# Editing a Nanobody Against an RNA-Binding S4 Domain Protein

The target was an RNA-binding S4 domain-containing protein from Synechococcaceae, possibly just one domain of it.

Target sequence: MSAPPLELGLFLKWVAAVDTGGQAKLIIQDGQVLLNGVVETRRRKKLTLGDRITWRGRTWVVGDPLS

Starting nanobody (VHH) sequence: QVQLVESGGGLVQAGGSLRLSCAASGRTSSINIMGWFRQAPGKEREFVAAITLRSGGTYYADSVKGRFTISRDNAKNTVYLQMNSLKPEDTAVYYCAALVIRPGGGGGLIYVYWGQGTQVTVSS

Co-folded model of the target and the binder:
């Protein structure tokens, strides 16, 4: 059984808890987040290996937890 | 490289309490944050609580503030979720998760590790 997929909104809530304590759902809906260079407004968008998430000048890249 | 094992789920009456545990093993020194998510049938998976392992800062979803407490045992690579004043709407599979961020330009390279989940059922 593989792990549940990571959604964009869940990722941002987690990152916001670490970095800002912020309001992840509003930042996605406002179009502040780029997924692979393109604005993504769907908080339930599933992230996959190699996806690049950019917010406020920071870019995270999804890595393979098994590698 | 990181394995997570949840325990402590079960059936409990409304108003009751449960304590969930998540034991991390493997390359645990690299973990930046641990937390809990939950998913009820037919609903999206939602954030519940998180704790930063360096600073001990804690964060909670609004729906659980004042009722749930996340904590850690420094010696055991274990985090806990104390769940008090449980309600039927807390019924869900609870997943432990760990976030590892490796250095890099910008935000870095992220890895997310998930446990298999533990069922919590709150009866009325």
């Amino acid at each position: 059984m593989s792990a549940p997929p990571l959604e964009l909104g869940l990722f941002l809530k987690w990152v916001a808890a670490v970095d800002t304590g912020g309001q992840a759902k509003l930042i996605i809906q406002d179009g502040q987040v780029l997924l692979n260079g393109v604005v993504e407004t769907r908080r339930r968008k599933k992230l996959t290996l190699g996806d690049r998430i950019t917010w406020r000048g920071r870019t995270w890249v999804v890595g393979d937890p098994l590698s | 490289q990181v394995q997570l094992v949840e325990s402590g789920g079960g059936l409990v009456q409304a108003g009751g309490s449960l304590r969930l545990s998540c034991a991390a093993s493997g390359r645990t020194s690299s973990i930046n944050i641990m937390g809990w998510f939950r998913q009820a049938p037919g609903k999206e998976r939602e954030f519940v609580a998180a704790i930063t392992l360096r600073s001990g800062g804690t964060y909670y979803a609004d729906s659980v503030k004042g009722r749930f407490t996340i904590s850690r045992d420094n010696a055991k690579n274990t985090v806990y979720l104390q769940m008090n004043s449980l309600k039927p709407e807390d019924t869900a599979v609870y997943y432990c998760a760990a976030l590892v961020i490796r250095p890099g330009g910008g935000g870095g390279l992220i890895y997310v590790y998930w446990g298999q989940g533990t069922q919590v059922t709150v009866s009325s």

The site included target helix residues such as Phe11, Trp14 and Val15, strand residues Arg58 to Val62, and nearby loops. Numbering runs sequentially along each chain, following no antibody scheme. All structures and binding effects here were computed, not measured in a laboratory.

Each mutant was compared with the parent, the best design up to that point. Edits always refer to the binder, whose variable loops are CDR1, CDR2 and CDR3. The starting design had no reliably modelled position on the target.

## Gly35 to Asp, Tyr59 to Trp, Tyr113 to Pro

Put simply, these edits, one in each CDR, were predicted to make the binder stick less tightly. Neither design docked convincingly, so no contact could explain the decline. The starting design remained the parent.

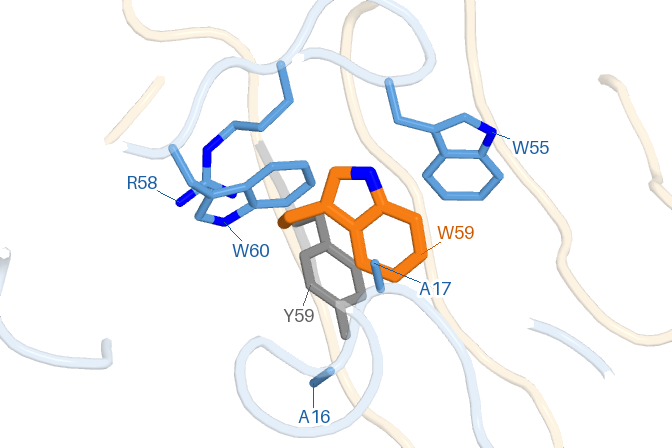
Tyr59 to Trp near target Ala16, Ala17 and Trp60, with the old binder laid onto the new pose (old side chain gray, new orange, target blue). Here and below, any dashes link polar atoms that lie close in one sampled model; the text goes by what most predictions agree on, which may be fewer bonds.

## Ala97 to Asp, Gly105 to His, Gly108 to Leu, Ile110 to Leu

With these CDR3 edits installed, the nanobody was predicted to be an inferior binder. Its placement stayed uncertain, leaving the cause unknown, and the edits were dropped.

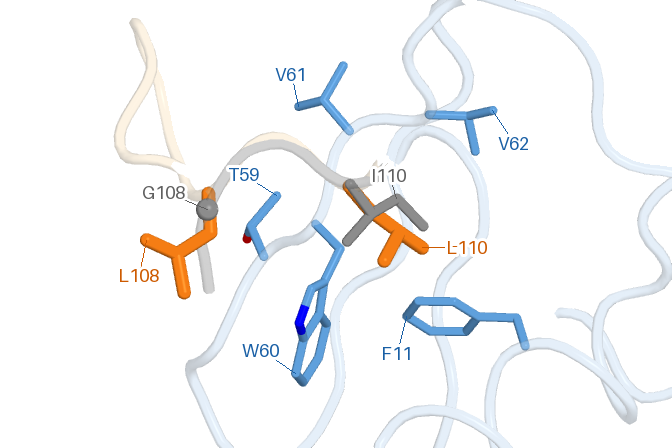
Ile110 to Leu and Gly108 to Leu, with target Phe11 and Thr59 to Val62.

## Tyr59 to Glu, Ala98 to Ser, Tyr113 to Asp

This mutant was predicted to be about as able to bind as the parent. Making CDR2 and CDR3 more polar produced no dependable pose, and the parent stayed.

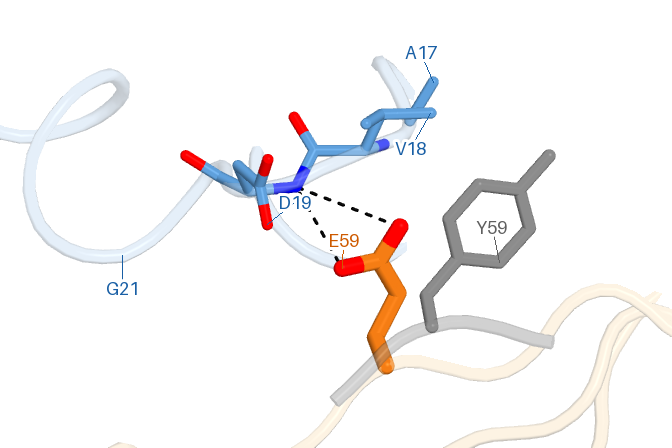
Tyr59 to Glu, with target Ala17, Val18, Asp19 and Gly21.

## Ala50 to Val, Tyr59 to Gln

Given these CDR2 edits, the model expected essentially unaltered binding. There was still no trustworthy interface to interpret, and neither edit was kept.

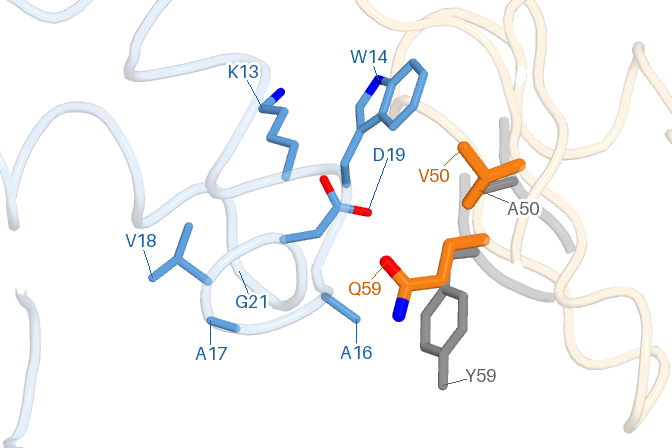
Tyr59 to Gln and Ala50 to Val, with target residues including Lys13, Trp14 and Asp19.

## Ile33 to Lys, Gly108 to Tyr

According to the prediction, this mutant bound better than the parent, and it became the new parent. A credible pose appeared. In CDR1, Lys33 hydrogen-bonded to the backbone of target Trp14. In CDR3, Tyr108 packed against target Trp60 and formed backbone hydrogen bonds with target Thr59 and Val61, as neighboring strands do in a sheet. Replacing flexible glycine may have favored this pairing, although the two edits could not be credited separately.

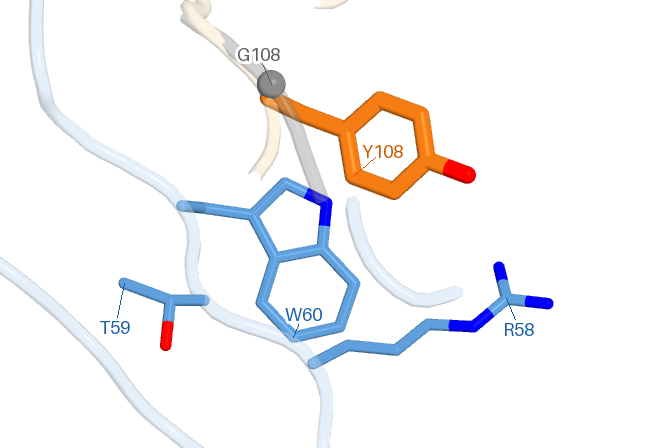
Gly108 to Tyr, with target Arg58, Thr59 and Trp60.

## Leu99 to Trp, Gly105 to Ser

Introducing these CDR3 edits brought a large decline in predicted binding, and both were discarded. Leu99 had packed against target Trp14 and Val15, while Gly105 had only grazed target Arg52. The mutant no longer docked reliably. A bulky indole may have fitted poorly against the helix, but the serine could also have contributed.

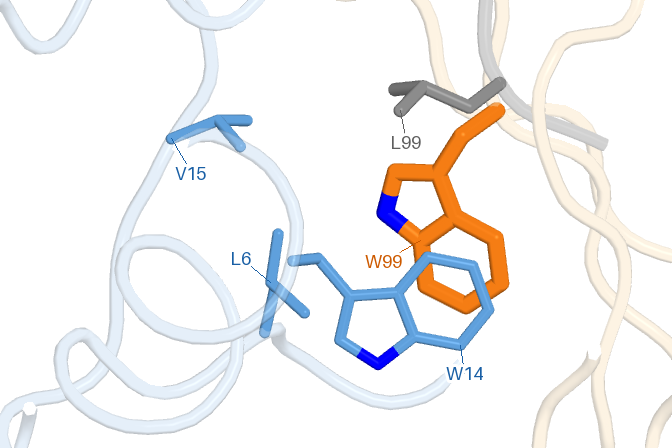
Leu99 to Trp, with target Leu6, Trp14 and Val15.

## Ile110 to Val

This edit made the binder stick more tightly in the model, and it was carried forward. Ile110 had packed against target Phe11, Val15, Trp60 and Val62. Val110, one carbon smaller, gave up Val62 but kept the rest, along with backbone hydrogen bonds to target Val61 and Gly63. Elsewhere, binder Gln1 lost a hydrogen bond and binder Val112 eased off target Trp14. These losses did not explain the gain; perhaps valine sat more comfortably between helix and strand.

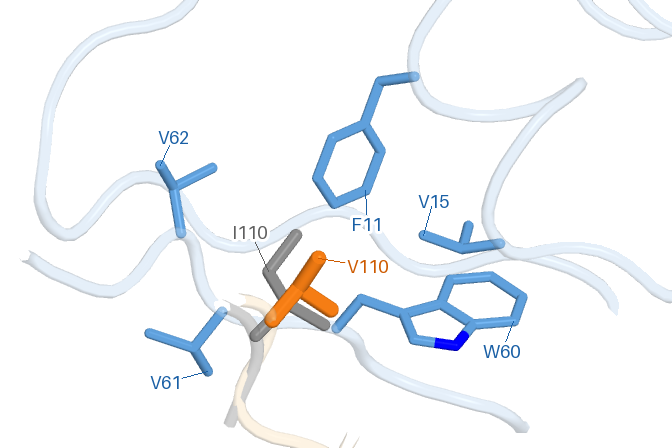
Ile110 to Val, with target Phe11, Val15 and Trp60 to Val62.

## Lys33 to Ala

With Ala33 installed, the mutant was predicted to be an inferior binder, so Lys33 stayed. The lysine had both packed against target Trp14 and hydrogen-bonded to its backbone, whereas alanine scarcely reached it. In this parent, the short side chain apparently left that part of the interface poorly supported.

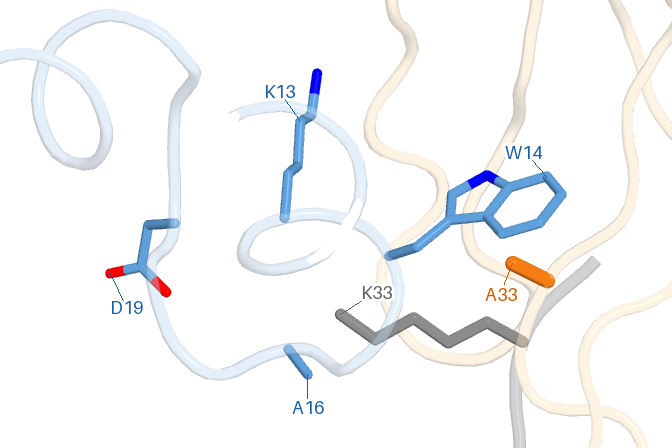
Lys33 to Ala, with target Lys13, Trp14, Ala16 and Asp19.

## Lys33 to Ala, Leu109 to Asp, Val110 to Met, Val112 to Glu

This mutant was predicted to be far less able to bind and was set aside. In the parent, Leu109 lay against target Val61, Val110 filled the hydrophobic patch around target Phe11, and Val112 brushed target Leu6 and Pro65. No reliable pose survived. Placing acids against nonpolar surface was plausibly costly, but the longer Met110 and the lost lysine could have shared the blame.

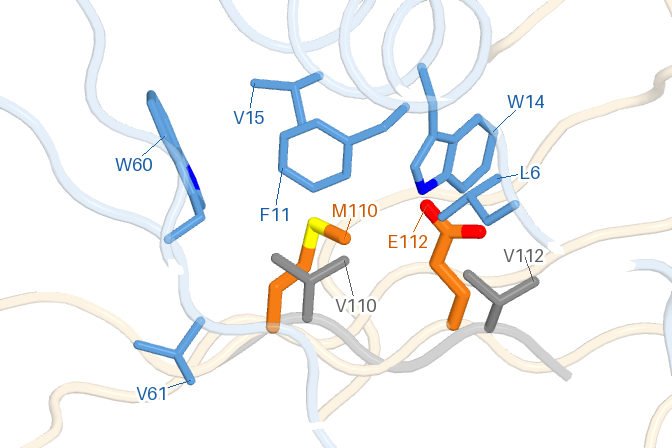
Val110 to Met and Val112 to Glu, with target residues including Leu6, Phe11, Trp14 and Trp60.

## Leu99 to Tyr, Tyr111 to Arg

Given these edits, the model expected greatly diminished binding, and the parent was retained. Leu99 had rested on target Trp14 and Val15, and Tyr111 on target Gly63 and Asp64; the mutant's pose was uncertain. An aromatic residue at binder position 99 had again accompanied a steep loss, though the arginine's share was unknown.

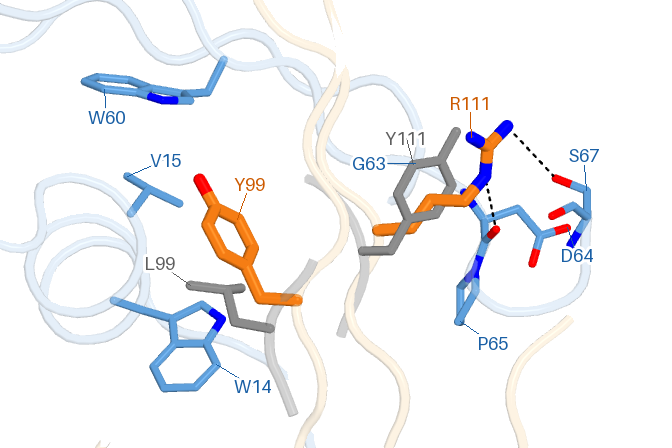
Tyr111 to Arg and Leu99 to Tyr, with target residues including Trp14, Val15, Gly63 and Asp64.

## Ala50 to Leu, Gly107 to Ile, Leu109 to Ile

By the prediction, this mutant bound better than the parent, and all its edits were kept. Ala50 had made no consistent contact, but Leu50 reached target Trp14. Gly107 had just brushed target Thr59, whereas Ile107 packed against target Thr59 and Val61. Ile109 touched target Val61 more lightly than leucine had, and binder Gly105 lost a hydrogen bond to target Arg52. The added nonpolar packing, perhaps helped by isoleucine's preference for strands, seemed to outweigh these losses.

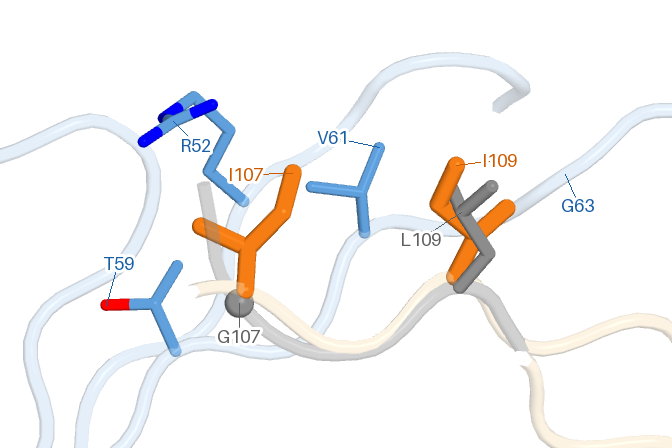
Gly107 to Ile and Leu109 to Ile, with target Arg52, Thr59, Val61 and Gly63.

## Gly35 to Phe, Leu50 to Tyr, Tyr111 to Ser, Val112 to Ile

Introducing these edits led to a decline in predicted binding, and none was kept. Phe35 gained packing on target Trp14, and Ile112 on target Leu6 and Trp14. However, Tyr50 lost leucine's contact with that tryptophan, and Ser111 only skimmed the target loop that tyrosine had covered. Binder Phe37 also left target Leu10. The new contacts apparently did not repay the old ones.

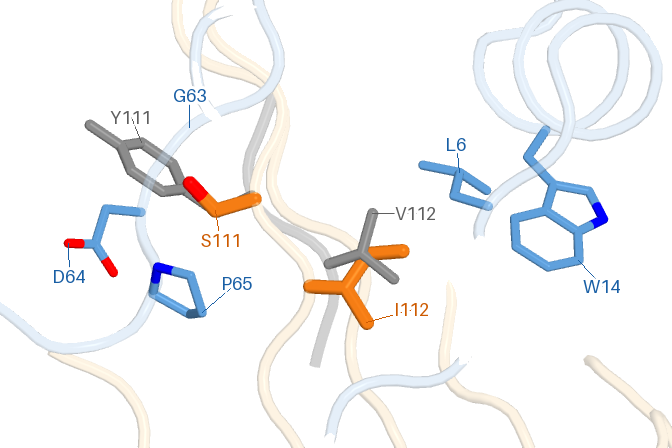
Tyr111 to Ser and Val112 to Ile, with target Leu6, Trp14 and Gly63 to Pro65.

## Ile107 to Gly, Tyr108 to Asp

Put simply, these edits left the modelled binder sticking about as before, so the parent stayed. Gly107 retained only light contact with target Thr59 and Val61, and Asp108 lost tyrosine's packing on target Arg58 and Trp60. Yet the backbone bonds to target Thr59 and Val61 persisted, and binder Gly106 gained a hydrogen bond to target Arg52. Here, backbone pairing may have mattered more than these side chains.

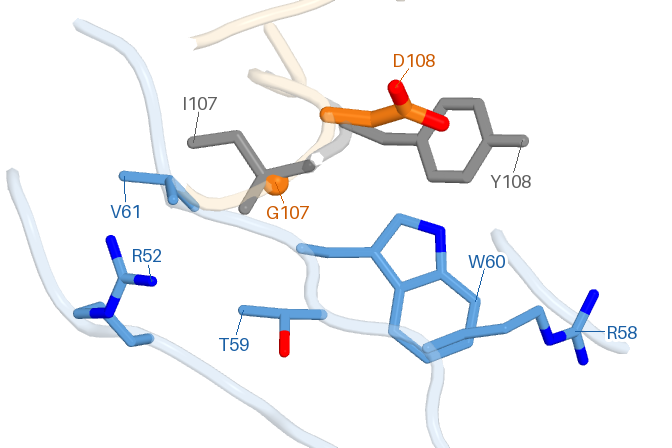
Tyr108 to Asp and Ile107 to Gly, with target Arg52 and Arg58 to Val61.

## Leu50 to Met, Ala98 to Met, Tyr108 to Thr, Val112 to Phe

With these edits installed, the mutant was predicted to be a far inferior binder and was discarded. Met50 still packed on target Trp14, and Phe112 packed on target Leu6 and Trp14. Thr108 kept the backbone pairing and target Trp60 but lost target Arg58, while Met98 lost alanine's faint touch on target Trp14. Such modest changes did not account for so large a drop.

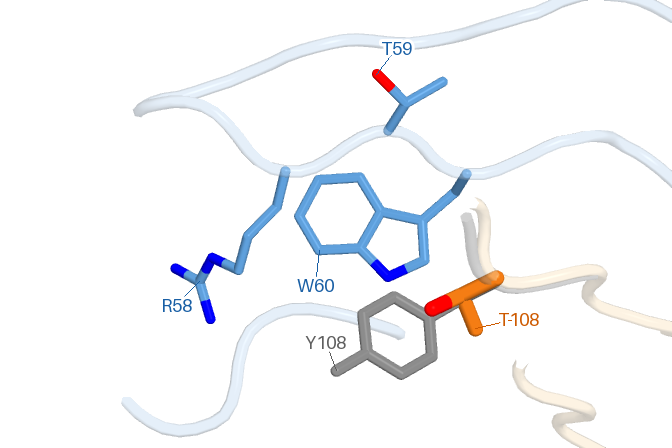
Tyr108 to Thr, with target Arg58, Thr59 and Trp60.

## Thr52 to Ile

This mutant was expected to be about as able to bind as the parent, which was retained. Neither side chain at this CDR2 position touched the target consistently, which probably explained the indifference. Binder Lys33 gained a hydrogen bond to the backbone of target Val15, and binder Tyr59 packed on target Val18, without evident benefit.

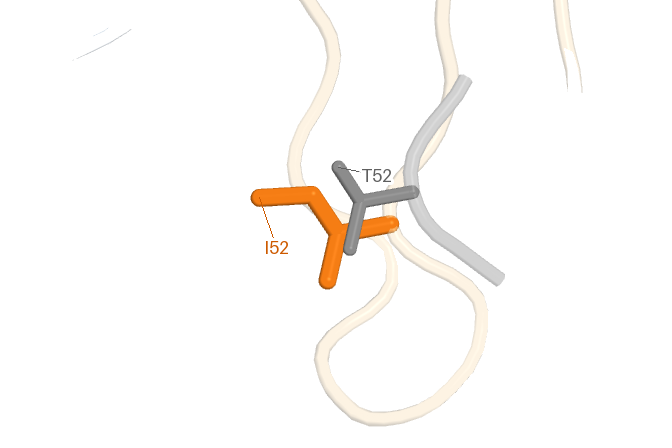
Thr52 to Ile, with no target residue close enough to be drawn.

## Lys33 to Ala, Thr52 to Ile, Gly57 to Ile, Val112 to Met

Given these edits, the model expected improved binding, and the mutant became the parent. Ile52 and Ile57 packed on target Ala16 and Asp19, respectively, where their predecessors had made no lasting contact. Met112 packed on target Leu6 and Trp14, where valine had only brushed Leu6 and Pro65. Ala33 lost lysine's hydrogen bond but packed on target Trp14, whose backbone now bonded to binder Asn32. Binder Tyr59 gained a hydrogen bond to the backbone of target Asp19, and binder Glu44 was no longer close to the like-charged target Glu7.

Alone, Ala33 had been unfavorable and Ile52 neutral. The combination seemed to reseat CDR1 and CDR2, with Asn32 taking over the lysine's role, but no single edit could claim the gain.

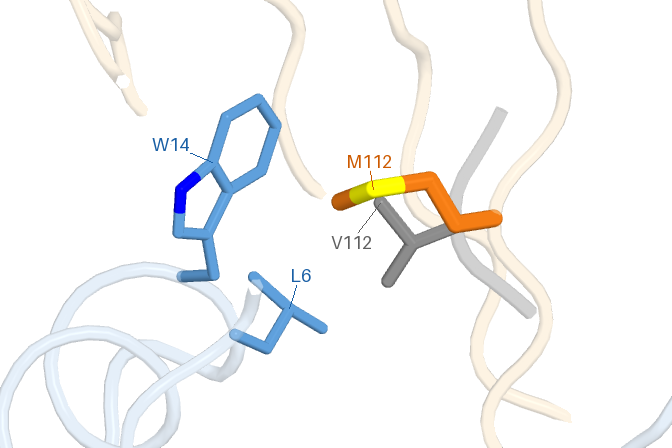
Val112 to Met, with target Leu6 and Trp14.

## Gly35 to Tyr, Tyr108 to Pro, Tyr111 to Leu

According to the prediction, this mutant bound far worse than the parent, and it was dropped. Proline has no backbone NH to donate, and Pro108 lost the hydrogen bond to target Thr59, as well as packing on target Arg58. Tyr35 reached target Leu10, while Leu111 kept tyrosine's loop contacts. The pose shifted, binder Asn32 lost its hydrogen bond, and binder Phe37 left target Pro5 and Trp14. Broken strand pairing or crowding by Tyr35 could have been responsible.

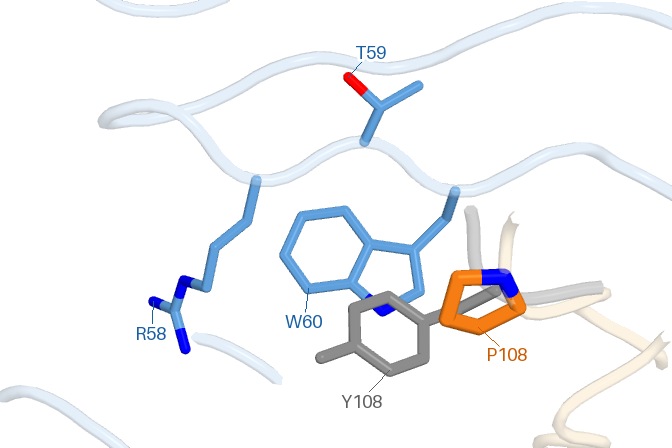
Tyr108 to Pro, with target Arg58, Thr59 and Trp60.

## Leu99 to Trp

Introducing this edit alone caused a large decline in predicted binding, so Leu99 stayed. Leucine had packed on target Trp14 and Val15, but tryptophan kept only Trp14. Binder Asn32, Phe37 and Phe47 also lost their hydrogen bond or packing with that residue. The larger ring probably wedged the surfaces apart, consistent with both earlier mutants bearing an aromatic residue here.

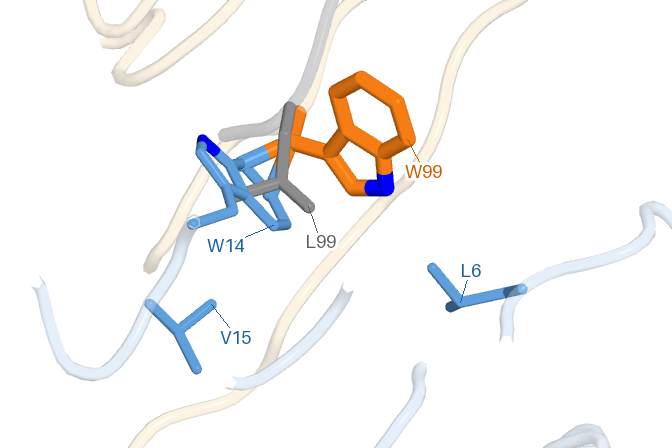
Leu99 to Trp, with target Leu6, Trp14 and Val15.

## The final design

The best design overall was the mutant that added Ala33, Ile52, Ile57 and Met112 to the inherited Leu50, Ile107, Tyr108, Ile109 and Val110. It was predicted to bind far better than the start, through a confidently modelled interface.

Final sequence: QVQLVESGGGLVQAGGSLRLSCAASGRTSSINAMGWFRQAPGKEREFVALIILRSGITYYADSVKGRFTISRDNAKNTVYLQMNSLKPEDTAVYYCAALVIRPGGGIYIVYMYWGQGTQVTVSS

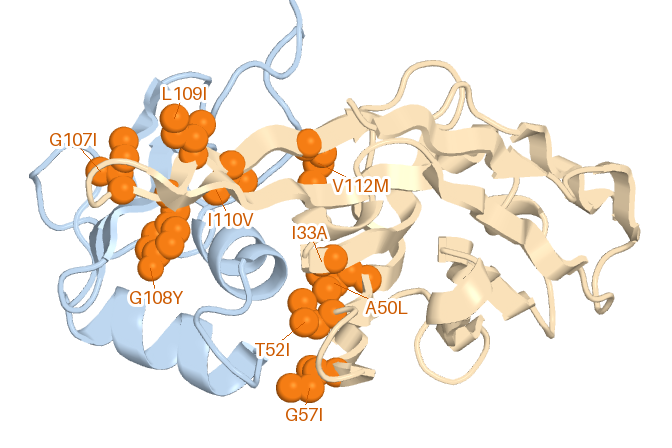
The whole final complex, with the target pale blue, the binder pale orange and side chains that differ from the start as orange spheres.

## What this target wants from a binder

The predictions favored a close nonpolar fit around target Trp14, supplied by binder Ala33, Phe37, Phe47, Leu50, Leu99 and Met112, with Asn32 bonding to its backbone. Medium-sized, flexible side chains appeared to suit binder positions 50, 99 and 112. Alanine at position 33 was favored only alongside other edits; an earlier parent preferred lysine.

They also favored a CDR3 backbone paired with target Thr59, Val61 and Gly63 through binder positions 108 and 110. Position 108 tolerated aspartate in one combination, whereas position 110 preferred compact valine to isoleucine against target Phe11, Val15 and Trp60. Around this core, binder Ile52, Ile57 and Tyr59 covered the target loop from Ala16 to Thr20, binder Tyr111 covered target Gly63 to Pro65, and binder Glu44 formed a salt bridge with target Lys46.

The clearest predicted liability was aromatic bulk at binder position 99. Large rings at position 35, proline at 108, acids at 109 and 112, and replacements for Tyr111 were also disfavored, although only in combinations that left their individual costs unresolved.